Client: My target is the chaperone-modulator protein CbpM from Marinobacter nitratireducens: MLTVEDSGVLYTLREVCERGGCHAELVIKMVSYGIVEPAPGAGGEEGQQWAFDLPSLLRIQKAIRLQRDLNINLPGLAMSLDLLDEMDTMRREISCLRQRLAQFSSGAGEE

My starting binder is a nanobody: DVQLQASGGGSVQAGGSLRLSCVASQNIPSNTVLGWYRQVPGSQRERVALIMKGGTLYAGSVEGRFTISRDNAKNSIYLQMNNLKPEDSAVYYCRALNGRDYWGQGTQVTVSS

The two are predicted to dock like this:
């Protein structure tokens, strides 16, 4: 029985291509540009094939949609994804700071 | 620029073995996608095997028969080809991909039945 939280799920390059609707060469180029990396430890010491975890699959799907929507080349796609990652990090930091500020304001208002 | 020089091709009988070598002109970063492709005249170049930091990828038609390996000290990659079949006959090209796309000049492999 497959659980919703199967933390060990890995996808082969073929499976990634099937789920992403793309050719293997595109995924290989994405790897070469650092857009996605094979899962940590998936390559092992000397014989394991490339594998991709769920976050990597989702990132590949996002990259394909973004490339299609913006009609940009791979260097531009890699840069765009890096910038979006930085924006997500900044959004999380802002959310964290706002929560801490609310805690200070709430604490001050309690007497 | 990186220059790649492939060698080790030749003629063998079916069932035989060959080892291809590809030497790079300068050090190749560990995160570079390296590999071997092959092409029969009139056809598109097809992927045979790739290697990148910690992982390999093989075409289904060669899995279990071919082994790609890397020697960082010699700036080289290798393709050990065992149990060769006539359909493996092709020009084999090495490739290095790290944002820029580099190809070797190719080495001919001919497998006779």
């Amino acid at each position: 029985m497959l659980t919703v939280e199967d933390s060990g799920v890995l996808y082969t390059l073929r499976e990634v291509c099937e789920r992403g609707g793309c050719h293997a060469e595109l995924v290989i180029k994405m790897v070469s540009y650092g857009i996605v990396e094979p899962a940590p430890g998936a390559g092992g010491e000397e014989g394991q094939q490339w594998a991709f975890d769920l976050p990597s699959l989702l990132r590949i799907q996002k990259a394909i949609r973004l490339q299609r929507d913006l009609n940009i080349n791979l260097p531009g796609l890699a840069m765009s994804l890096d910038l979006l990652d930085e924006m997500d990090t900044m959004r999380r930091e802002i959310s964290c700071l706002r929560q801490r500020l609310a805690q200070f304001s709430s604490g001050a208002g309690e007497e | 620029d990186v220059q790649l020089q492939a060698s080790g091709g030749g003629s063998v009988q079916a069932g035989g073995s060959l080892r291809l070598s590809c030497v790079a002109s300068q050090n190749i970063p560990s995160n570079t996608v390296l590999g071997w492709y092959r092409q029969v005249p009139g056809s598109q170049r097809e992927r045979v095997a790739l290697i990148m930091k910690g992982g390999t990828l093989y075409a289904g038609s060669v899995e279990g028969r071919f082994t790609i390996s890397r020697d960082n000290a010699k700036n080289s990659i290798y393709l050990q080809m065992n149990n060769l079949k006539p359909e493996d006959s092709a020009v084999y090209y090495c490739r290095a991909l790290n944002g820029r796309d580099y190809w070797g000049q190719g080495t001919q492999v001919t497998v006779s039945s």

Where does it sit?

Consultant: On a helical face of CbpM carrying Glu25, Ile28, Lys29, Val31, Ser32 and Tyr33, and on the neighboring strand from Gly47 to Trp50. Numbering is sequential along each chain, not an antibody scheme. All structures and binding outcomes here are computed, not measured. Each mutant is compared with the template, the best design so far.

Client: Take Val33→Thr + Met52→Ile. The binder's Val33, in CDR1, packs against CbpM's Ser32 and Trp50; its Met52, in CDR2, against Val31 and Trp50. Does binding go up, down or stay flat?

Consultant: Far down, in the prediction, with no reliable pose. Threonine adds a hydroxyl beside the target's indole, and isoleucine lacks methionine's reach. Either might spoil the packing.

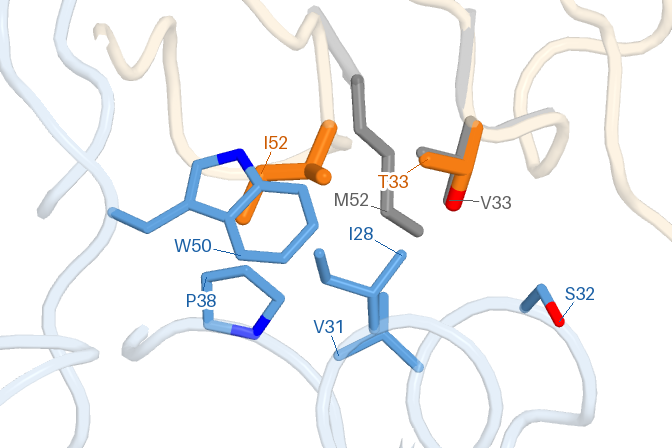
Val33→Thr + Met52→Ile overlaid on the template's pose near CbpM's Val31, Ser32 and Trp50, with old side chains gray, new ones orange and target residues blue. Dashes in these pictures mark polar contacts in a single prediction; the description keeps to bonds found in a majority of the models.

Client: Does Gly54→Ser + Asn98→Tyr + Gly99→Gln improve binding? Gly54 grazes the target's Gly44 and Gln48. In CDR3, Asn98 grazes Ser32 and Gly99's backbone hydrogen-bonds to Tyr33.

Consultant: No, predicted binding is much worse, and the placement is uncertain. Losing two glycines may restrict the backbone shapes these loops need.

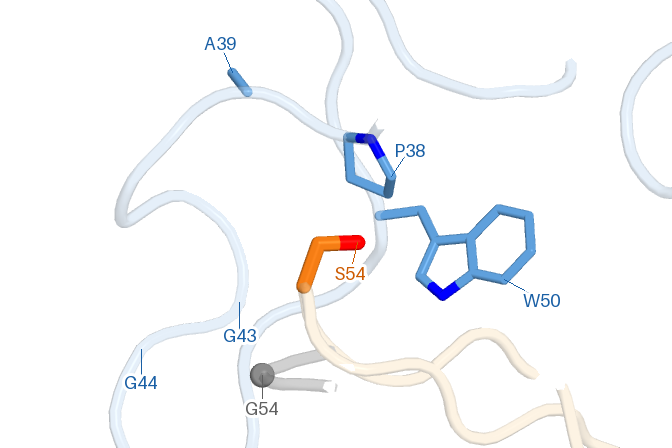
Gly54→Ser overlaid on the template's pose near CbpM's Pro38, Ala39 and Gly44.

Client: Tighter or looser after Val33→Thr + Thr56→Phe? Val33 rests on the target's Ser32 and Trp50, while Thr56 in CDR2 hydrogen-bonds to Gln48 and Trp50, backbone to backbone.

Consultant: Much looser, by prediction, with no dependable complex. Phenylalanine can still make those backbone bonds, so its bulk or the new polarity at 33 may be responsible.

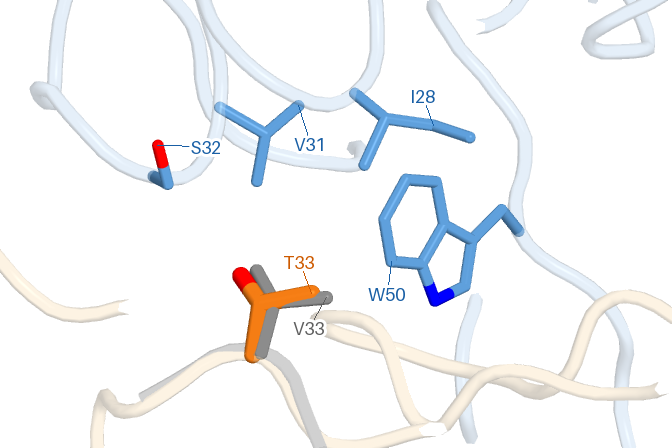
Val33→Thr overlaid on the template's pose near CbpM's Ile28, Ser32 and Trp50.

Client: Gly55 brushes the target's Gln48 and Trp50, beside Thr56's backbone pairing. Does Gly55→Asp + Thr56→Ser bind more tightly or more loosely than the template?

Consultant: Far more loosely, the model says, and it finds no firm pose. Aspartate may be costly to bury near the indole, and serine favors strand geometry less than threonine.

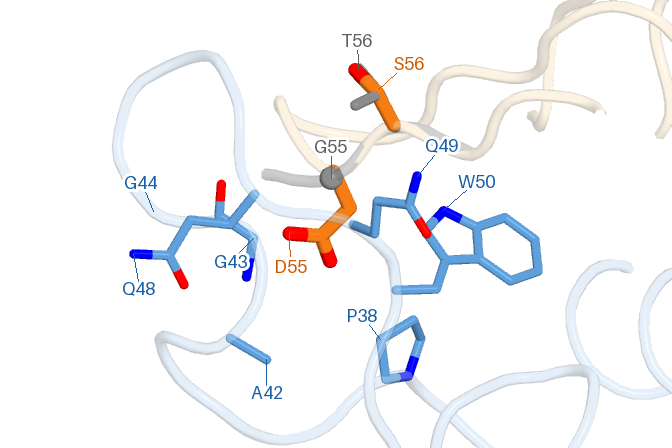
Gly55→Asp + Thr56→Ser overlaid on the template's pose near CbpM's Gln48, Gln49 and Trp50.

Client: Classify Leu97→Arg + Asn98→Ser as affinity-enhancing, affinity-reducing or neutral. In CDR3, Leu97 lies against the target's Lys29 and Ser32, and Asn98 skims Ser32.

Consultant: Strongly affinity-reducing, as modelled, with the interface unresolved. Arginine would put positive charge beside Lys29, a plausible penalty, though serine's part is unknown.

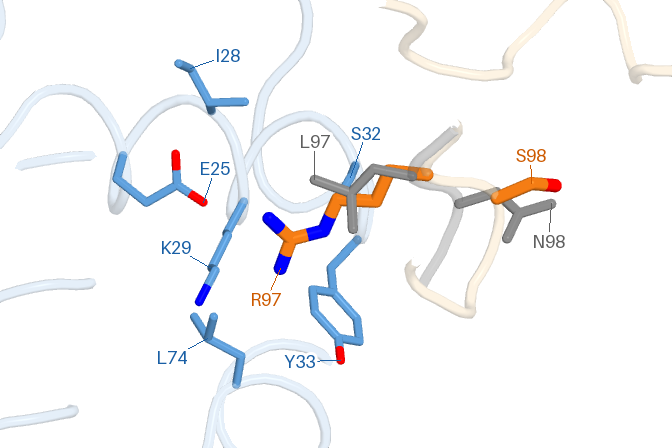
Leu97→Arg + Asn98→Ser overlaid on the template's pose near CbpM's Lys29, Ser32 and Tyr33.

Client: How does binding shift, if at all, with Gly54→Leu + Tyr58→Ser? Gly54 lightly contacts the target's Gly44 and Gln48, and Tyr58 its Gln49.

Consultant: The prediction shifts sharply downward, leaving no credible pose. Such faint contacts don't explain that; perhaps both residues help shape CDR2.

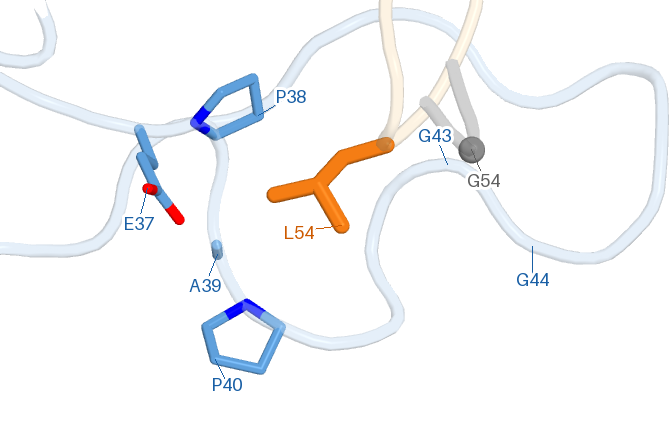
Gly54→Leu overlaid on the template's pose near CbpM's Glu37, Pro38 and Gly44.

Client: Up, down or flat for Val33→Leu + Leu57→Gln + Arg95→Asn? Val33 and Leu57 both meet the target's Trp50, and Leu57 also Leu13. Arg95 in CDR3 forms a salt bridge with Glu25, close to Lys29.

Consultant: Steeply down in the calculation, with no trustworthy placement. Asparagine cannot keep the salt bridge, which may matter, but packing around Trp50 could change too.

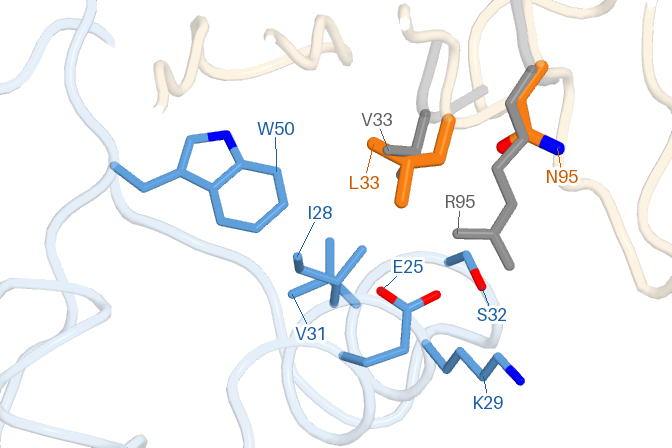
Val33→Leu + Arg95→Asn near CbpM's Glu25, Ser32 and Trp50.

Client: Does Leu50→Met + Arg95→Lys + Leu97→Phe bind better? The binder's Leu50, in CDR2, contacts CbpM's Ile28 and Trp50; Arg95 pairs with Glu25, and Leu97 covers Lys29 and Ser32.

Consultant: No, it is predicted to bind far worse, without a settled pose. Charge and hydrophobicity are preserved, so shape probably matters at one or more of these positions.

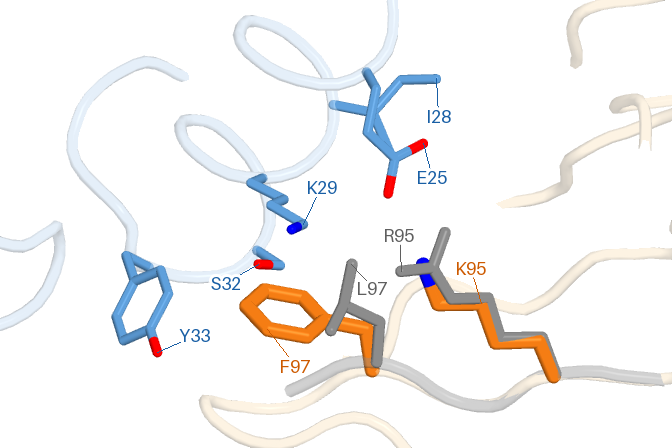
Arg95→Lys + Leu97→Phe overlaid on the template's pose near CbpM's Glu25, Lys29 and Ser32.

Client: Tighter or looser with Leu50→Ile + Thr56→Phe + Leu97→Tyr? The old residues meet, respectively, the target's Ile28 and Trp50, its strand backbone, and its Lys29 and Ser32.

Consultant: Expected to be much looser, with doubtful docking. Two new rings may crowd the interface, and isoleucine branches closer to the backbone than leucine.

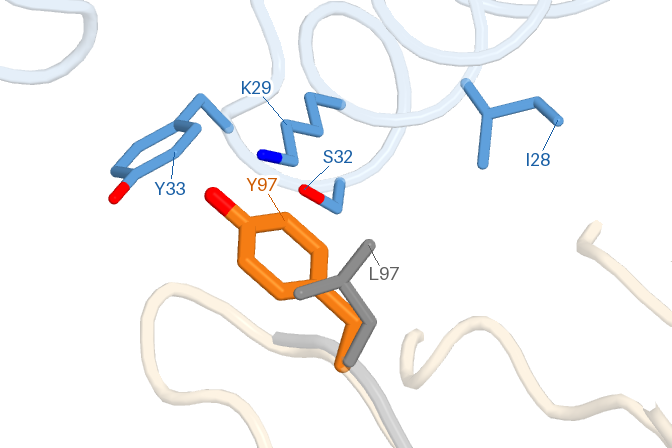
Leu97→Tyr overlaid on the template's pose near CbpM's Lys29, Ser32 and Tyr33.

Client: How does Gly54→Ile + Leu57→Ile + Asn98→Asp compare with the template? Leu57 packs against the target's Leu13 and Trp50; the others only graze CbpM.

Consultant: It binds far more loosely in the model, which cannot place it reliably. Isoleucine allows fewer backbone angles than glycine and might distort CDR2.

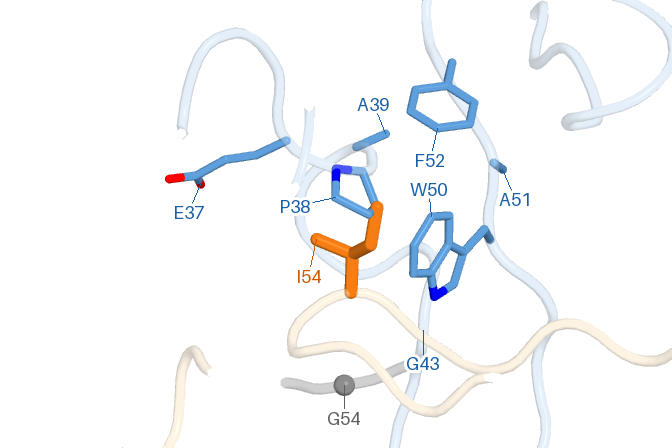
Gly54→Ile overlaid on the template's pose near CbpM's Pro38, Ala39 and Trp50.

Client: Classify Leu50→Ile + Gly54→Asn + Asn98→Gln. Leu50 sits against the target's Ile28 and Trp50, while Gly54 skims Gly44 and Gln48, and Asn98 skims Ser32.

Consultant: Affinity-reducing by prediction, though less severely than the earlier mutants, and the pose stays uncertain. Asparagine can adopt some of glycine's backbone angles, which might soften the loss.

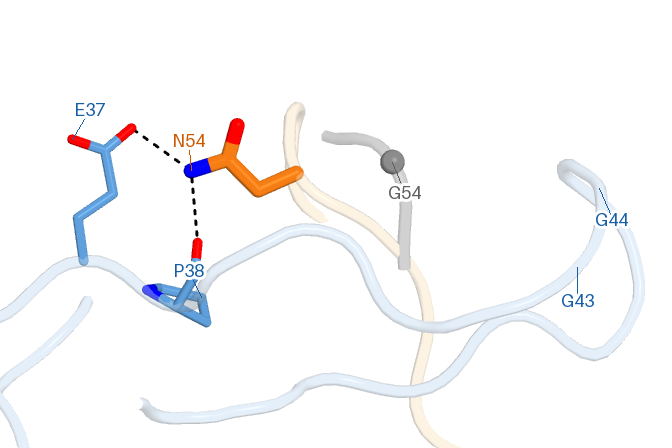
Gly54→Asn near CbpM's Glu37, Pro38 and Gly44.

Client: What shift comes with Thr56→Pro + Arg95→Trp + Leu97→Gln? These positions supply the strand pairing, the salt bridge to the target's Glu25 and the packing on Lys29 and Ser32.

Consultant: A large downward one in computed binding, with no convincing complex. Proline has no backbone NH to donate and tryptophan no charge, so two anchors are probably compromised.

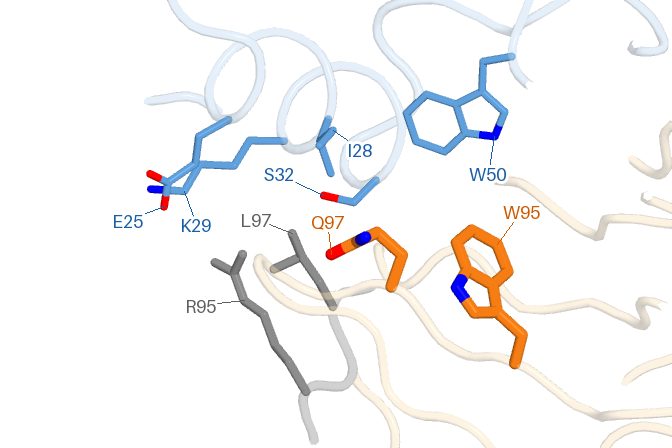
Arg95→Trp + Leu97→Gln near CbpM's Glu25, Lys29 and Ser32.

Client: Up, down or flat for Thr56→Gln + Leu97→Asp + Gly99→His? Thr56 pairs with the target's strand, Leu97 lies on Lys29 and Ser32, and Gly99 bonds to Tyr33.

Consultant: Well down, as predicted, and its position is unclear. Aspartate might attract Lys29, but it probably gives up leucine's packing along the lysine's carbon chain.

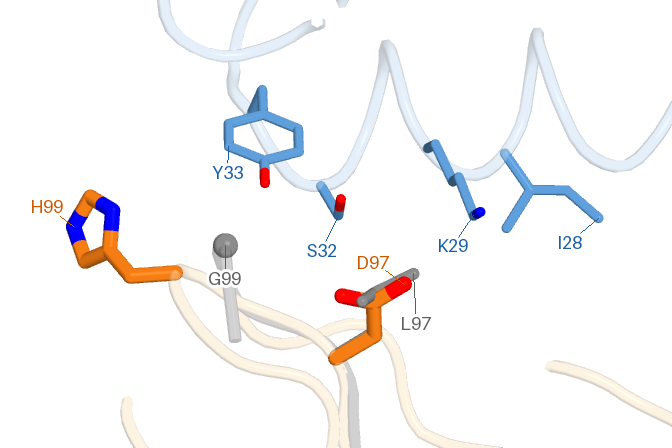
Leu97→Asp + Gly99→His overlaid on the template's pose near CbpM's Lys29, Ser32 and Tyr33.

Client: Does Val33→Thr + Thr56→Ile + Gly99→Lys help? Val33 meets the target's Ser32 and Trp50, Thr56 its strand, and Gly99 its Tyr33.

Consultant: No, modelled binding is much worse, again lacking a secure pose. Every mutant with Thr33 fares badly, which casts suspicion on it, but it never appears alone.

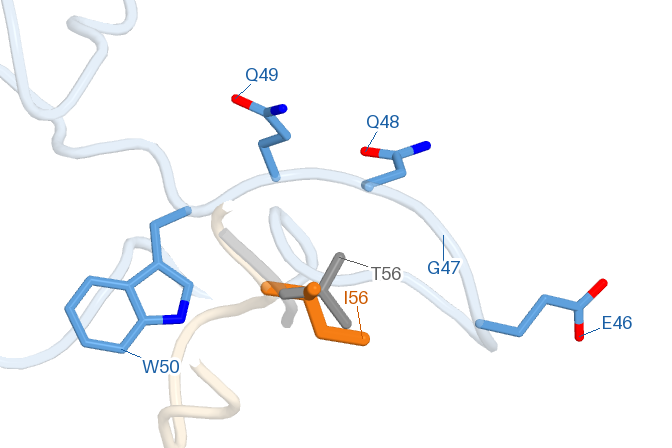
Thr56→Ile overlaid on the template's pose near CbpM's Gln48, Gln49 and Trp50.

Client: Tighter or looser after Thr56→Leu + Leu57→Thr + Gly99→Arg? Thr56 bonds to the backbone of the target's Gln48 and Trp50, Leu57 contacts Leu13 and Trp50, and Gly99 bonds to Tyr33.

Consultant: Tighter, in the prediction, so this becomes the template. Leu56 keeps the backbone pairing, and Thr57 keeps Trp50 but leaves Leu13. Arg99 only brushes Tyr33 and Pro75. Elsewhere, the binder's Arg47 leaves Ile28, and its Arg95 is no longer near Lys29's like charge. Reduced repulsion or a better-seated strand might help, but the contacts don't clearly explain the gain or single out a substitution.

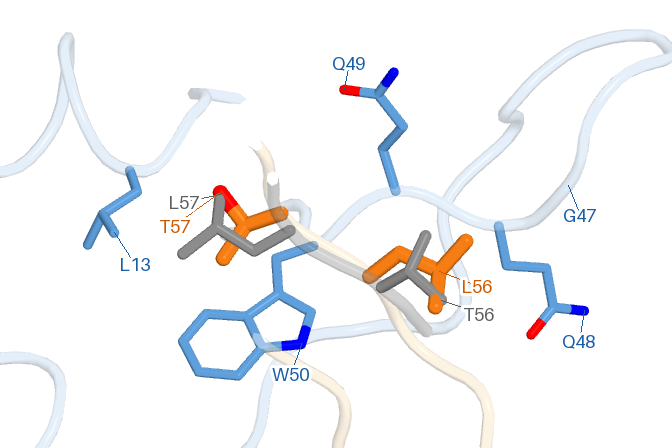
Thr56→Leu + Leu57→Thr near CbpM's Leu13, Gln48 and Trp50.

Client: In this template, Met52 packs against the target's Val31 and Pro38, and Gly55's backbone bonds to Trp50. Does Met52→Leu + Gly55→Leu bind more tightly or more loosely?

Consultant: Far more tightly, the model predicts, and it takes over as template. Leu52 contacts Pro38 and Trp50. Leu55 keeps the backbone bond and adds packing against Pro38, Ala39, Pro40 and Gln48. The pair probably buries a largely nonpolar patch that glycine could not cover. The binder's framework Tyr37 also gains a hydrogen bond to Glu25, although Arg95 is near Lys29 again.

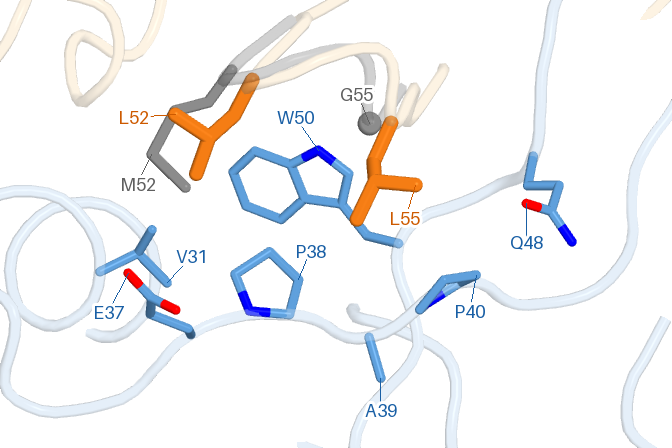
Met52→Leu + Gly55→Leu near CbpM's Pro38, Ala39, Pro40 and Trp50.

Client: Classify Leu52→Asp + Leu55→Ile, which replaces both leucines on the target's Pro38 and Trp50 patch.

Consultant: Strongly affinity-reducing in the model, and the well-defined pose is lost. Burying a carboxylate between proline and tryptophan is probably costly; isoleucine's different branching could contribute.

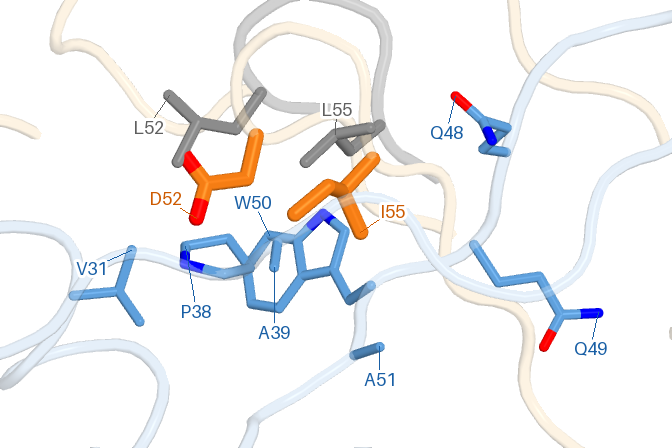
Leu52→Asp + Leu55→Ile overlaid on the template's pose near CbpM's Pro38, Ala39 and Trp50.

Client: How does binding shift with Leu56→Tyr + Leu97→Tyr? Leu56 now packs against the target's Glu46 and Gly47 besides pairing with its strand, and Leu97 rests on Lys29 and Ser32.

Consultant: Far downward, by prediction, so the template stays. Tyr56 keeps the pairing, packs along Gly47, Gln48 and Gln49, and hydrogen-bonds to Gly47's backbone. Tyr97 retains Lys29 and Ser32. The binder's Tyr37 adds packing on Glu25, and Arg95 leaves Lys29. These contacts don't explain the drop, though every mutant with an aromatic at 56 or 97 fares poorly.

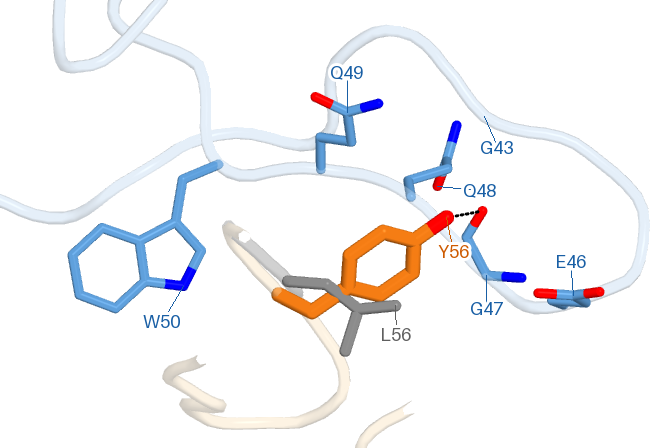
Leu56→Tyr near CbpM's Gly47, Gln48, Gln49 and Trp50.

Client: Which design is best overall?

Consultant: The one carrying Met52→Leu + Gly55→Leu + Thr56→Leu + Leu57→Thr + Gly99→Arg: DVQLQASGGGSVQAGGSLRLSCVASQNIPSNTVLGWYRQVPGSQRERVALILKGLLTYAGSVEGRFTISRDNAKNSIYLQMNNLKPEDSAVYYCRALNRRDYWGQGTQVTVSS

Its predicted binding is far better than the start's, and its interface is modelled with confidence.

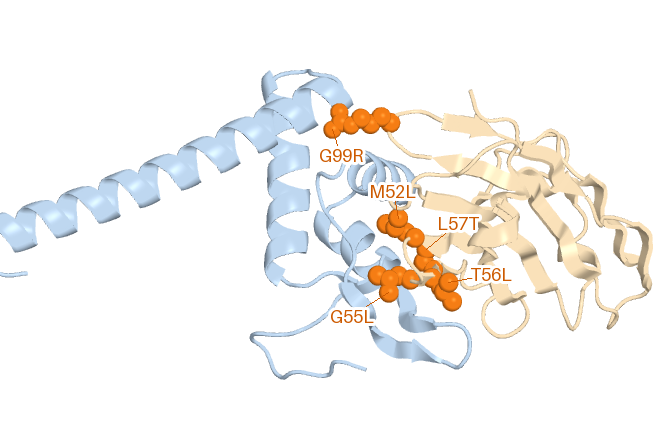
The final complex, with CbpM pale blue, the binder pale orange and the side chains that differ from the start as orange spheres.

Client: What does this target want from a binder?

Consultant: The predictions favor a close, mostly nonpolar fit around CbpM's Trp50, made by the binder's Val33, Leu50, Leu52 and Thr57. Leucines at 52 and 55 cover the target's Pro38 patch, while the backbone of 55 and 56 bonds to its strand, with Leu56 lying on Glu46 and Gly47.

On the helical face, they favor Leu97 against the target's Lys29 and Ser32, Arg95 and Tyr37 engaging Glu25, and Arg99 packing on Tyr33 and bonding to its backbone. The binder's Lys53 also forms a salt bridge with Glu37, its Glu63 hydrogen-bonds to Gln49, and its Thr67 contacts Glu46.

They disfavor aspartate at 52 or 55, proline at 56, aromatics at 56 or 97, and replacing Val33, Leu50, Gly54, Arg95, Leu97 or Asn98. Every mutant combines substitutions, so each of these preferences is an inference.